Engineer: The site on this DUF2849 domain-containing protein mixes hydrophobic side chains, acidic groups and exposed strand backbone. How does a nanobody cover the greasy parts while satisfying the polar ones?

The target is: MKTITANRLVDGDVVWLGHNGEWVEFVEAAWILNTDEDMTSALDFAKAGEDKQYVLGTYAIDLELKDGHLQPKSLKERIRAQGPTTRLDLGKQAERHLRSA

The starting nanobody is: QVQLVESGGGMVQPGGSLRLSCAASGFTFSGAMLSWVRRAPGKGPEWVSTIISGSDATEYADSVKGRFTISRDNAKNTLYLQMNSLKPEDTALYYCTAKVVERHHGRSGLHEYWGQGTQVTVSS

Predicted starting complex, target first:
Amino acid sequence: MKTITANRLVDGDVVWLGHNGEWVEFVEAAWILNTDEDMTSALDFAKAGEDKQYVLGTYAIDLELKDGHLQPKSLKERIRAQGPTTRLDLGKQAERHLRSA
Amino acid sequence: QVQLVESGGGMVQPGGSLRLSCAASGFTFSGAMLSWVRRAPGKGPEWVSTIISGSDATEYADSVKGRFTISRDNAKNTLYLQMNSLKPEDTALYYCTAKVVERHHGRSGLHEYWGQGTQVTVSS
Repeated sequence: MKTITANRLVDGDVVWLGHNGEWVEFVEAAWILNTDEDMTSALDFAKAGEDKQYVLGTYAIDLELKDGHLQPKSLKERIRAQGPTTRLDLGKQAERHLRSA
Repeated sequence: QVQLVESGGGMVQPGGSLRLSCAASGFTFSGAMLSWVRRAPGKGPEWVSTIISGSDATEYADSVKGRFTISRDNAKNTLYLQMNSLKPEDTALYYCTAKVVERHHGRSGLHEYWGQGTQVTVSS
């Protein structure tokens, strides 16, 4: 599984390309690129985001589902997605909440 | 208000089948990451299956792979779990969960919502 990631220029935040061409702040909402056609379309959206100066440094990364958790395969990208493993009070991992519906 | 309402549980003999449904409202269903989690008597929660947004990519716990099928209908805002070849060890309370990005004043949080569960009992 693959997706596109970048940094948002206005605040430097880590973002992923969403399935409607939007940039999302959590990898769980990222567009999962399954075909070469998906990848081609995603790269077009990524280039458009860079040209508009909305995002910087777009690139593809590998994802996996591990025990129900969507996460990047590499440690570097897992830290971008969640936060440092030694500081659970920092990063996107601190922004996750459990709710009863 | 986010709502997740499971249904379709019941009592079934080993080898039987059930289809669970989870009716969802209060969030953008097609953009959510949706899962089934089960809790057997006296046990903690066990992840069963996940379907992710955009691509309908799916994953299963090894214990159910090949027997269970997760699916969704975005037009009906409904998540399904087709359970075949049921075994006594599948007996559990089955929960629907959704991971949803919510924005407030330009800031985002990832929220995980749980339904109340539907009981599945597999017994001779």

Analyst: Its CDR3 pairs with the backbone of target H97 and R99 and covers target F26, while CDR1 and CDR2 meet target I32, L65 and L70. Numbering is sequential along each chain, not by an antibody scheme. Every structure and outcome here is computed rather than measured.

Engineer: Take the start as the template, our best design so far. Does L110V improve binding?

Analyst: No, it is a predicted regression. In CDR3, L110 rests against target F26, E28 and R96, with backbone hydrogen bonds to target E95 and H97. The variant has no reliable pose, but the shorter, beta-branched valine may fill that space poorly.

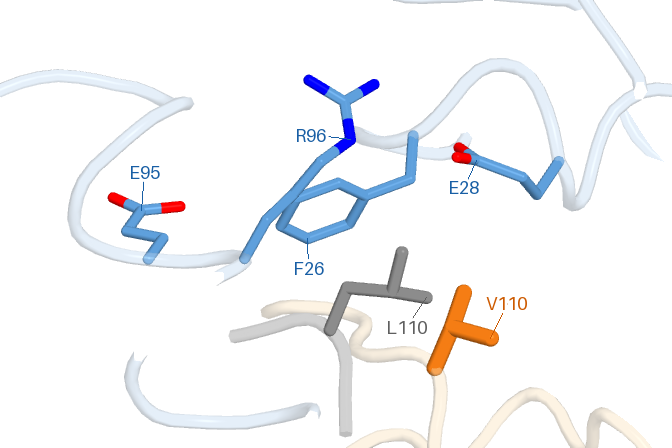
L110V near target F26, E28, E95 and R96, with the old side chain gray, the new one orange and target residues blue. These views use one predicted model apiece and draw its polar contacts as dashes; the discussion ignores those that don't recur across predictions.

Engineer: Does R103H/S108W retain, exceed or fall short of the template's binding?

Analyst: It is predicted to fall short. Both CDR3 residues originally engage target E25, R103 by a salt bridge and S108 by a hydrogen bond. The variant cannot be placed confidently, so lost charge and added bulk both remain possible causes.

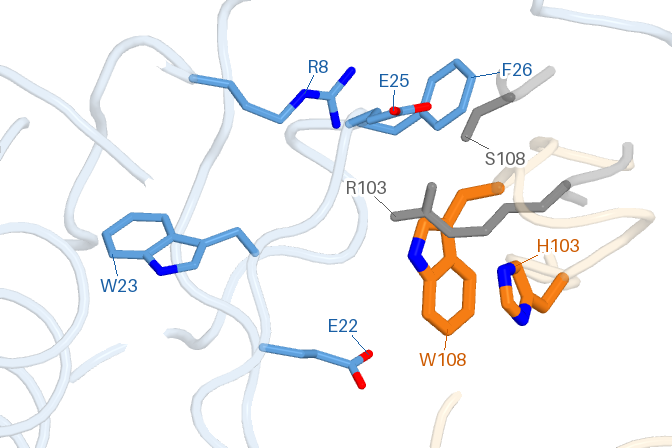
R103H/S108W near target R8, E22, W23, E25 and F26.

Engineer: Is binding increased, decreased or unchanged with M33I/A57I?

Analyst: Increased, by prediction, so this becomes the template. In CDR1, I33 keeps methionine's contacts with target E28 and L70. In CDR2, A57 only grazes target M1, whereas I57 lies against target M1 and I32. Binder E59 also gains hydrogen bonds to the backbone of target D67 and G68. Extra hydrophobic burial plausibly helps, though neither swap is isolated.

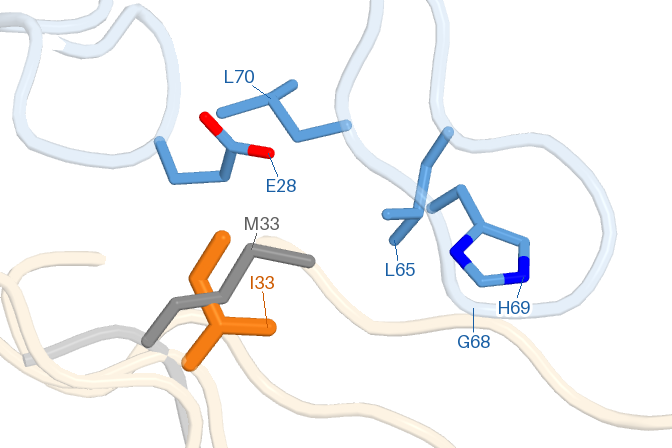
M33I near target E28, L65, H69 and L70.

Engineer: What does T50I/G109M do to complex formation?

Analyst: It is predicted to be disfavoured. In CDR2, I50 meets target L65 and G68 as threonine does. In CDR3, M109 reaches target H97, replacing glycine's faint contacts with target F26 and E95. However, binder E59 and K99 lose hydrogen bonds to the backbone of target D67 and G68, which may outweigh the added packing.

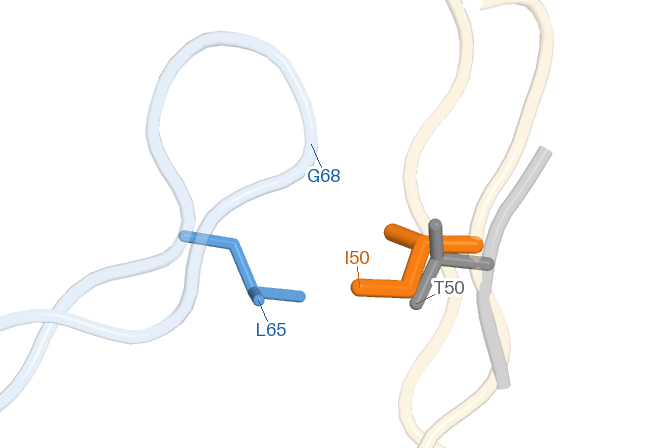
T50I beside target L65 and G68.

Engineer: What is the expected effect of I57V/R103K?

Analyst: Essentially no effect on binding is expected, and the template stays. V57 keeps target M1 but loses target I32, and K103 drops the salt bridge to target E25. Binder E112 and W114 also lose some backbone pairing. The contacts don't explain why this is tolerated.

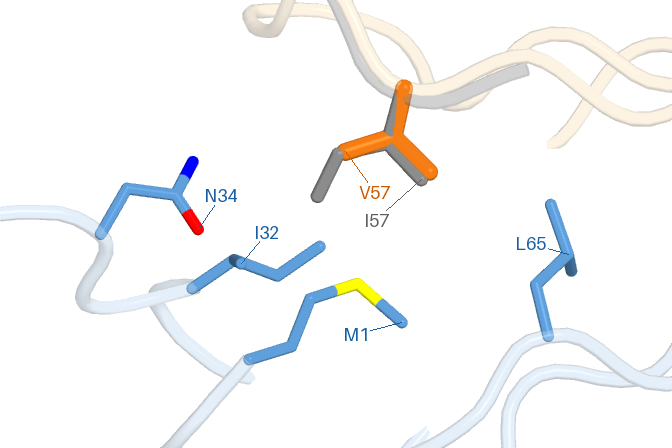
I57V near target M1, I32, N34 and L65.

Engineer: Is binding preserved in E59S/H111K?

Analyst: No, predicted binding is sharply reduced. E59 in CDR2 lies along target L65 and K66 and bonds to the adjoining loop backbone, while H111 in CDR3 contacts target H97 and R99. No dependable pose emerges. Serine may be too short for that loop, or lysine unwelcome beside the target's arginine.

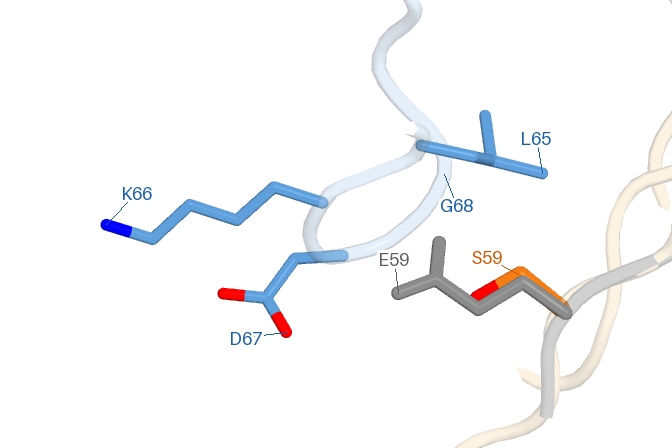
E59S beside target L65, K66, D67 and G68.

Engineer: Is G54M/G109S an improvement?

Analyst: Yes, a predicted improvement, and both swaps enter the template. G54 in CDR2 has no stable contact, whereas M54 leans on target H19. S109 brushes target F26 and E95, like glycine, and now target H97 too. The methionine's new packing is a plausible cause, but the serine may contribute.

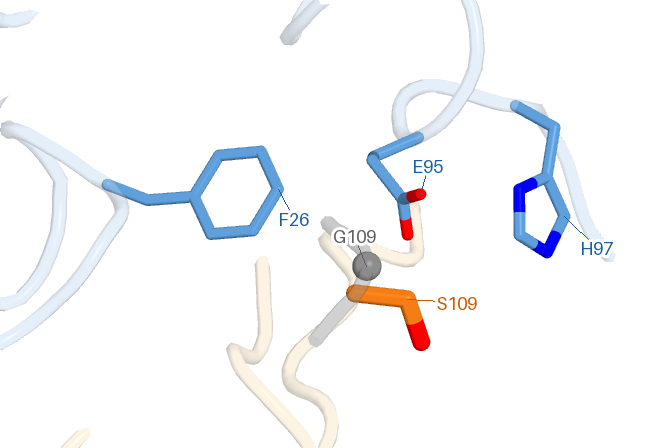
G109S near target F26, E95 and H97.

Engineer: How does S55D/S108A compare with the template's binding?

Analyst: It is predicted to exceed it and becomes the template. In CDR2, S55 hardly reaches target N34, while D55 hydrogen-bonds to target H19 and the backbone of target I32. A108 stays against target E25 and F26 without serine's hydrogen bond, and binder E59 loses its bond to target D67. The aspartate's new bonds may more than compensate.

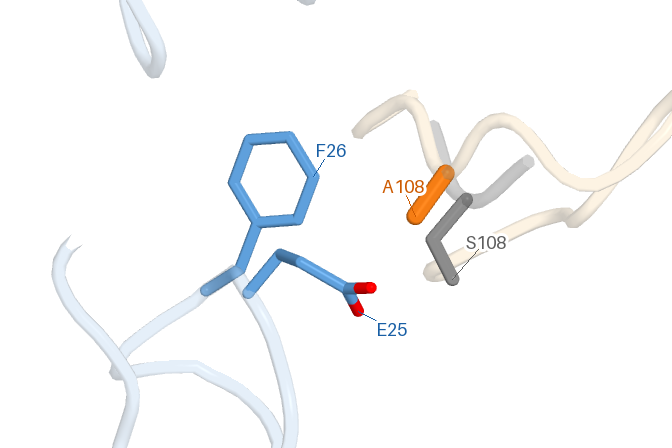
S108A beside target E25 and F26.

Engineer: How would you classify the effect of K99P/Y113S?

Analyst: Predicted binding is greatly decreased. In CDR3, K99 hydrogen-bonds to target H69; proline cannot, and sits against target E28 instead. Y113 skims target A101, while S113 has no lasting contact. Binder D55 also loses its bonds to target H19 and I32, suggesting a disturbance that spreads across the interface.

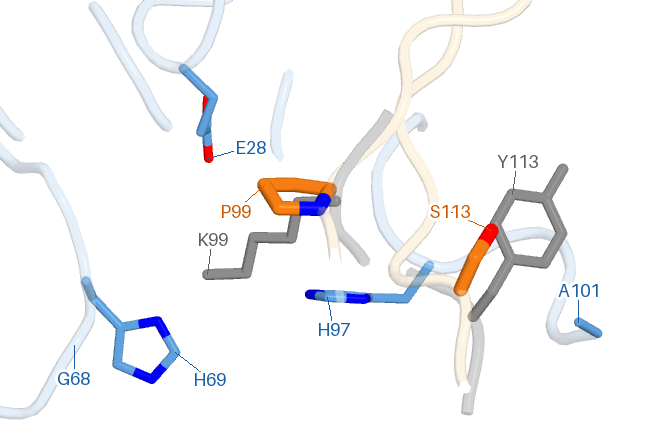
K99P/Y113S near target E28, G68, H69, H97 and A101.

Engineer: What is predicted for complex formation with T50Y/R103K?

Analyst: It is predicted to be strongly disfavoured. Y50 still contacts target L65 and G68, K103 gives up the salt bridge to target E25, and framework W114 loses its backbone bond to target A101. Since R103K is tolerated alongside I57V, tyrosine's bulk is the likelier cause, although the templates differ.

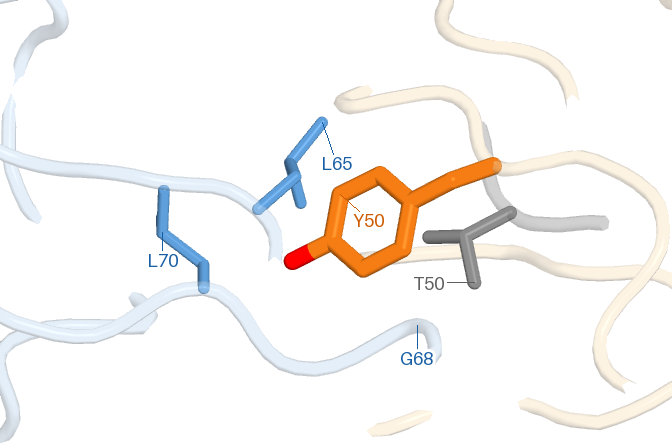
T50Y near target L65, G68 and L70.

Engineer: Briefly, what should T50S/A108R do?

Analyst: It is expected to diminish binding. S50 retains little of threonine's packing against target L65 and G68. R108 adds a salt bridge to target E25, but binder R103 loses its own, and binder I52 leaves target I32. Exchanging one bridge for another may not repay the lost packing.

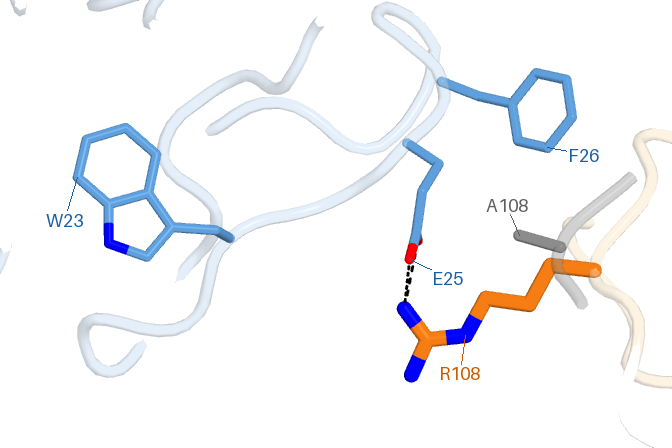
A108R near target W23, E25 and F26.

Engineer: Does A108D preserve binding?

Analyst: Preserved and improved, in the prediction, making this the template. D108 keeps alanine's packing against target E25 and F26 and adds hydrogen bonds with that glutamate, involving each partner's backbone. Binder R103 trades its salt bridge for a bond to the backbone of target W23, and binder V101 gains target E28. These gains apparently outweigh bringing two acids together.

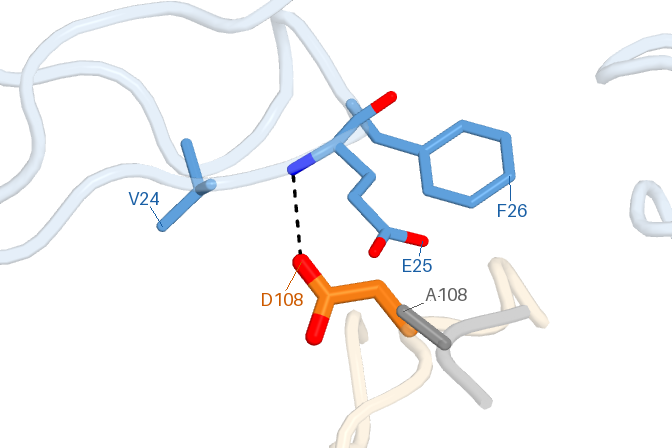
A108D beside target V24, E25 and F26.

Engineer: Does D108S/E112I improve on that?

Analyst: No, a large regression is predicted. S108 keeps a hydrogen bond to target E25 but lacks aspartate's backbone-mediated ones. Further along CDR3, I112 still touches target L98 but loses E112's backbone pairing with target H97 and R99. A side-chain swap can thus disturb main-chain bonds, though either loss could matter here.

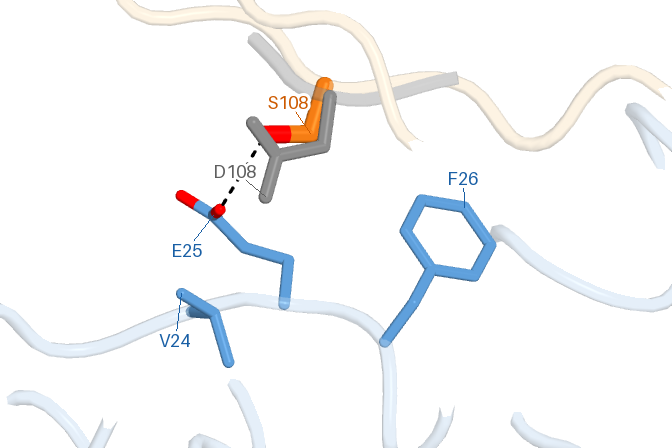
D108S beside target V24, E25 and F26.

Engineer: Does V101I match, exceed or fall short of the template?

Analyst: Its modelled binding falls short. V101 in CDR3 nestles against target F26, E28 and A29, while I101 keeps only F26. Binder R107 also loses its salt bridge to target D13. The extra carbon probably fits poorly and shifts the loop.

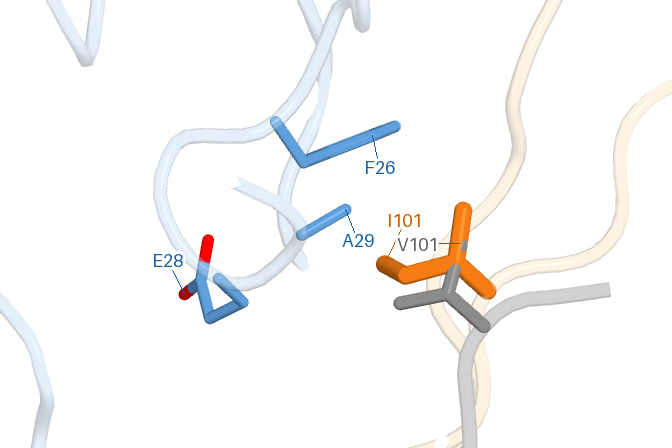
V101I near target F26, E28 and A29.

Engineer: Does I57Y/E112Y increase binding, decrease it or leave it unchanged?

Analyst: Computed binding is decreased. Y57 keeps target M1 but exchanges target I32 for L65, and binder D55 loses its bond to target I32. Y112 holds target L98 without the backbone pairing to target H97 and R99. Either ring may be hard to accommodate.

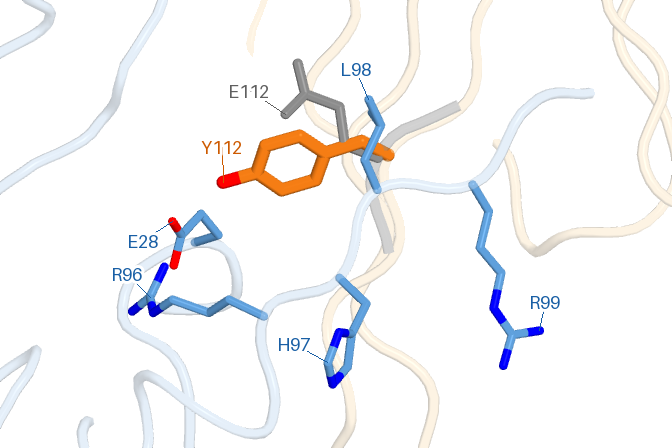
E112Y near target E28, R96, H97, L98 and R99.

Engineer: How does I33A/R107H affect complex formation?

Analyst: It is predicted to be heavily disfavoured. A33 loses isoleucine's contacts with target E28 and L70. In CDR3, R107 forms salt bridges with target D13 and E25, whereas the shorter, mostly neutral histidine just grazes target E25 and R87. Lost packing and lost charge pairing could both contribute.

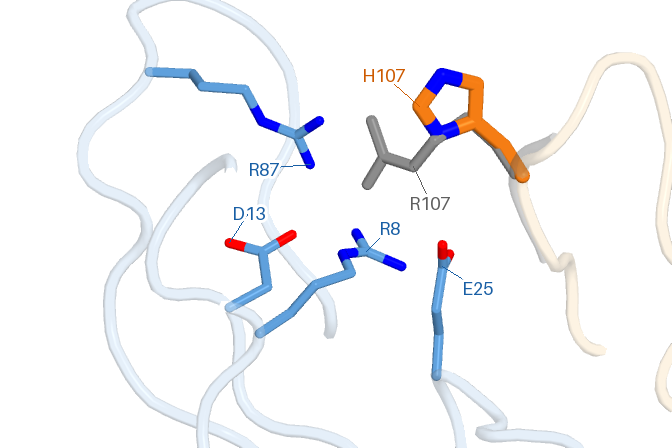
R107H near target R8, D13, E25 and R87.

Engineer: Which design ranks best overall?

Analyst: The one carrying M33I/G54M/S55D/A57I/S108D/G109S, predicted to bind far better than the start, with a confidently modelled interface.

Its sequence is: QVQLVESGGGMVQPGGSLRLSCAASGFTFSGAILSWVRRAPGKGPEWVSTIISMDDITEYADSVKGRFTISRDNAKNTLYLQMNSLKPEDTALYYCTAKVVERHHGRDSLHEYWGQGTQVTVSS

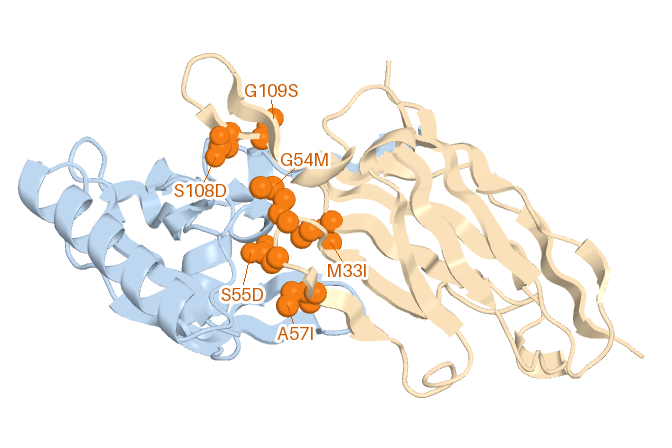
The final complex, with the target pale blue, the binder pale orange and side chains that differ from the start as orange spheres.

Engineer: What does this target want from a binder?

Analyst: The predictions favour a CDR3 that pairs with the backbone of target H97 and R99 through L110 and E112, and fits closely around target F26. Single swaps support leucine over valine at 110, valine over isoleucine at 101, and aspartate over alanine at 108, despite nearby target E25.

The remaining preferences rest on paired swaps and are less certain. They favour hydrophobic side chains at binder 33, 54 and 57, compact threonine at 50, and glutamate at 59. Polar partners come from binder D55 for target H19 and I32, K99 for target H69, and R107 for target D13 and E25. The predictions argue against resizing binder position 50, trimming 33 to alanine, placing proline at 99, or substituting isoleucine or tyrosine at 112, where backbone pairing is at stake.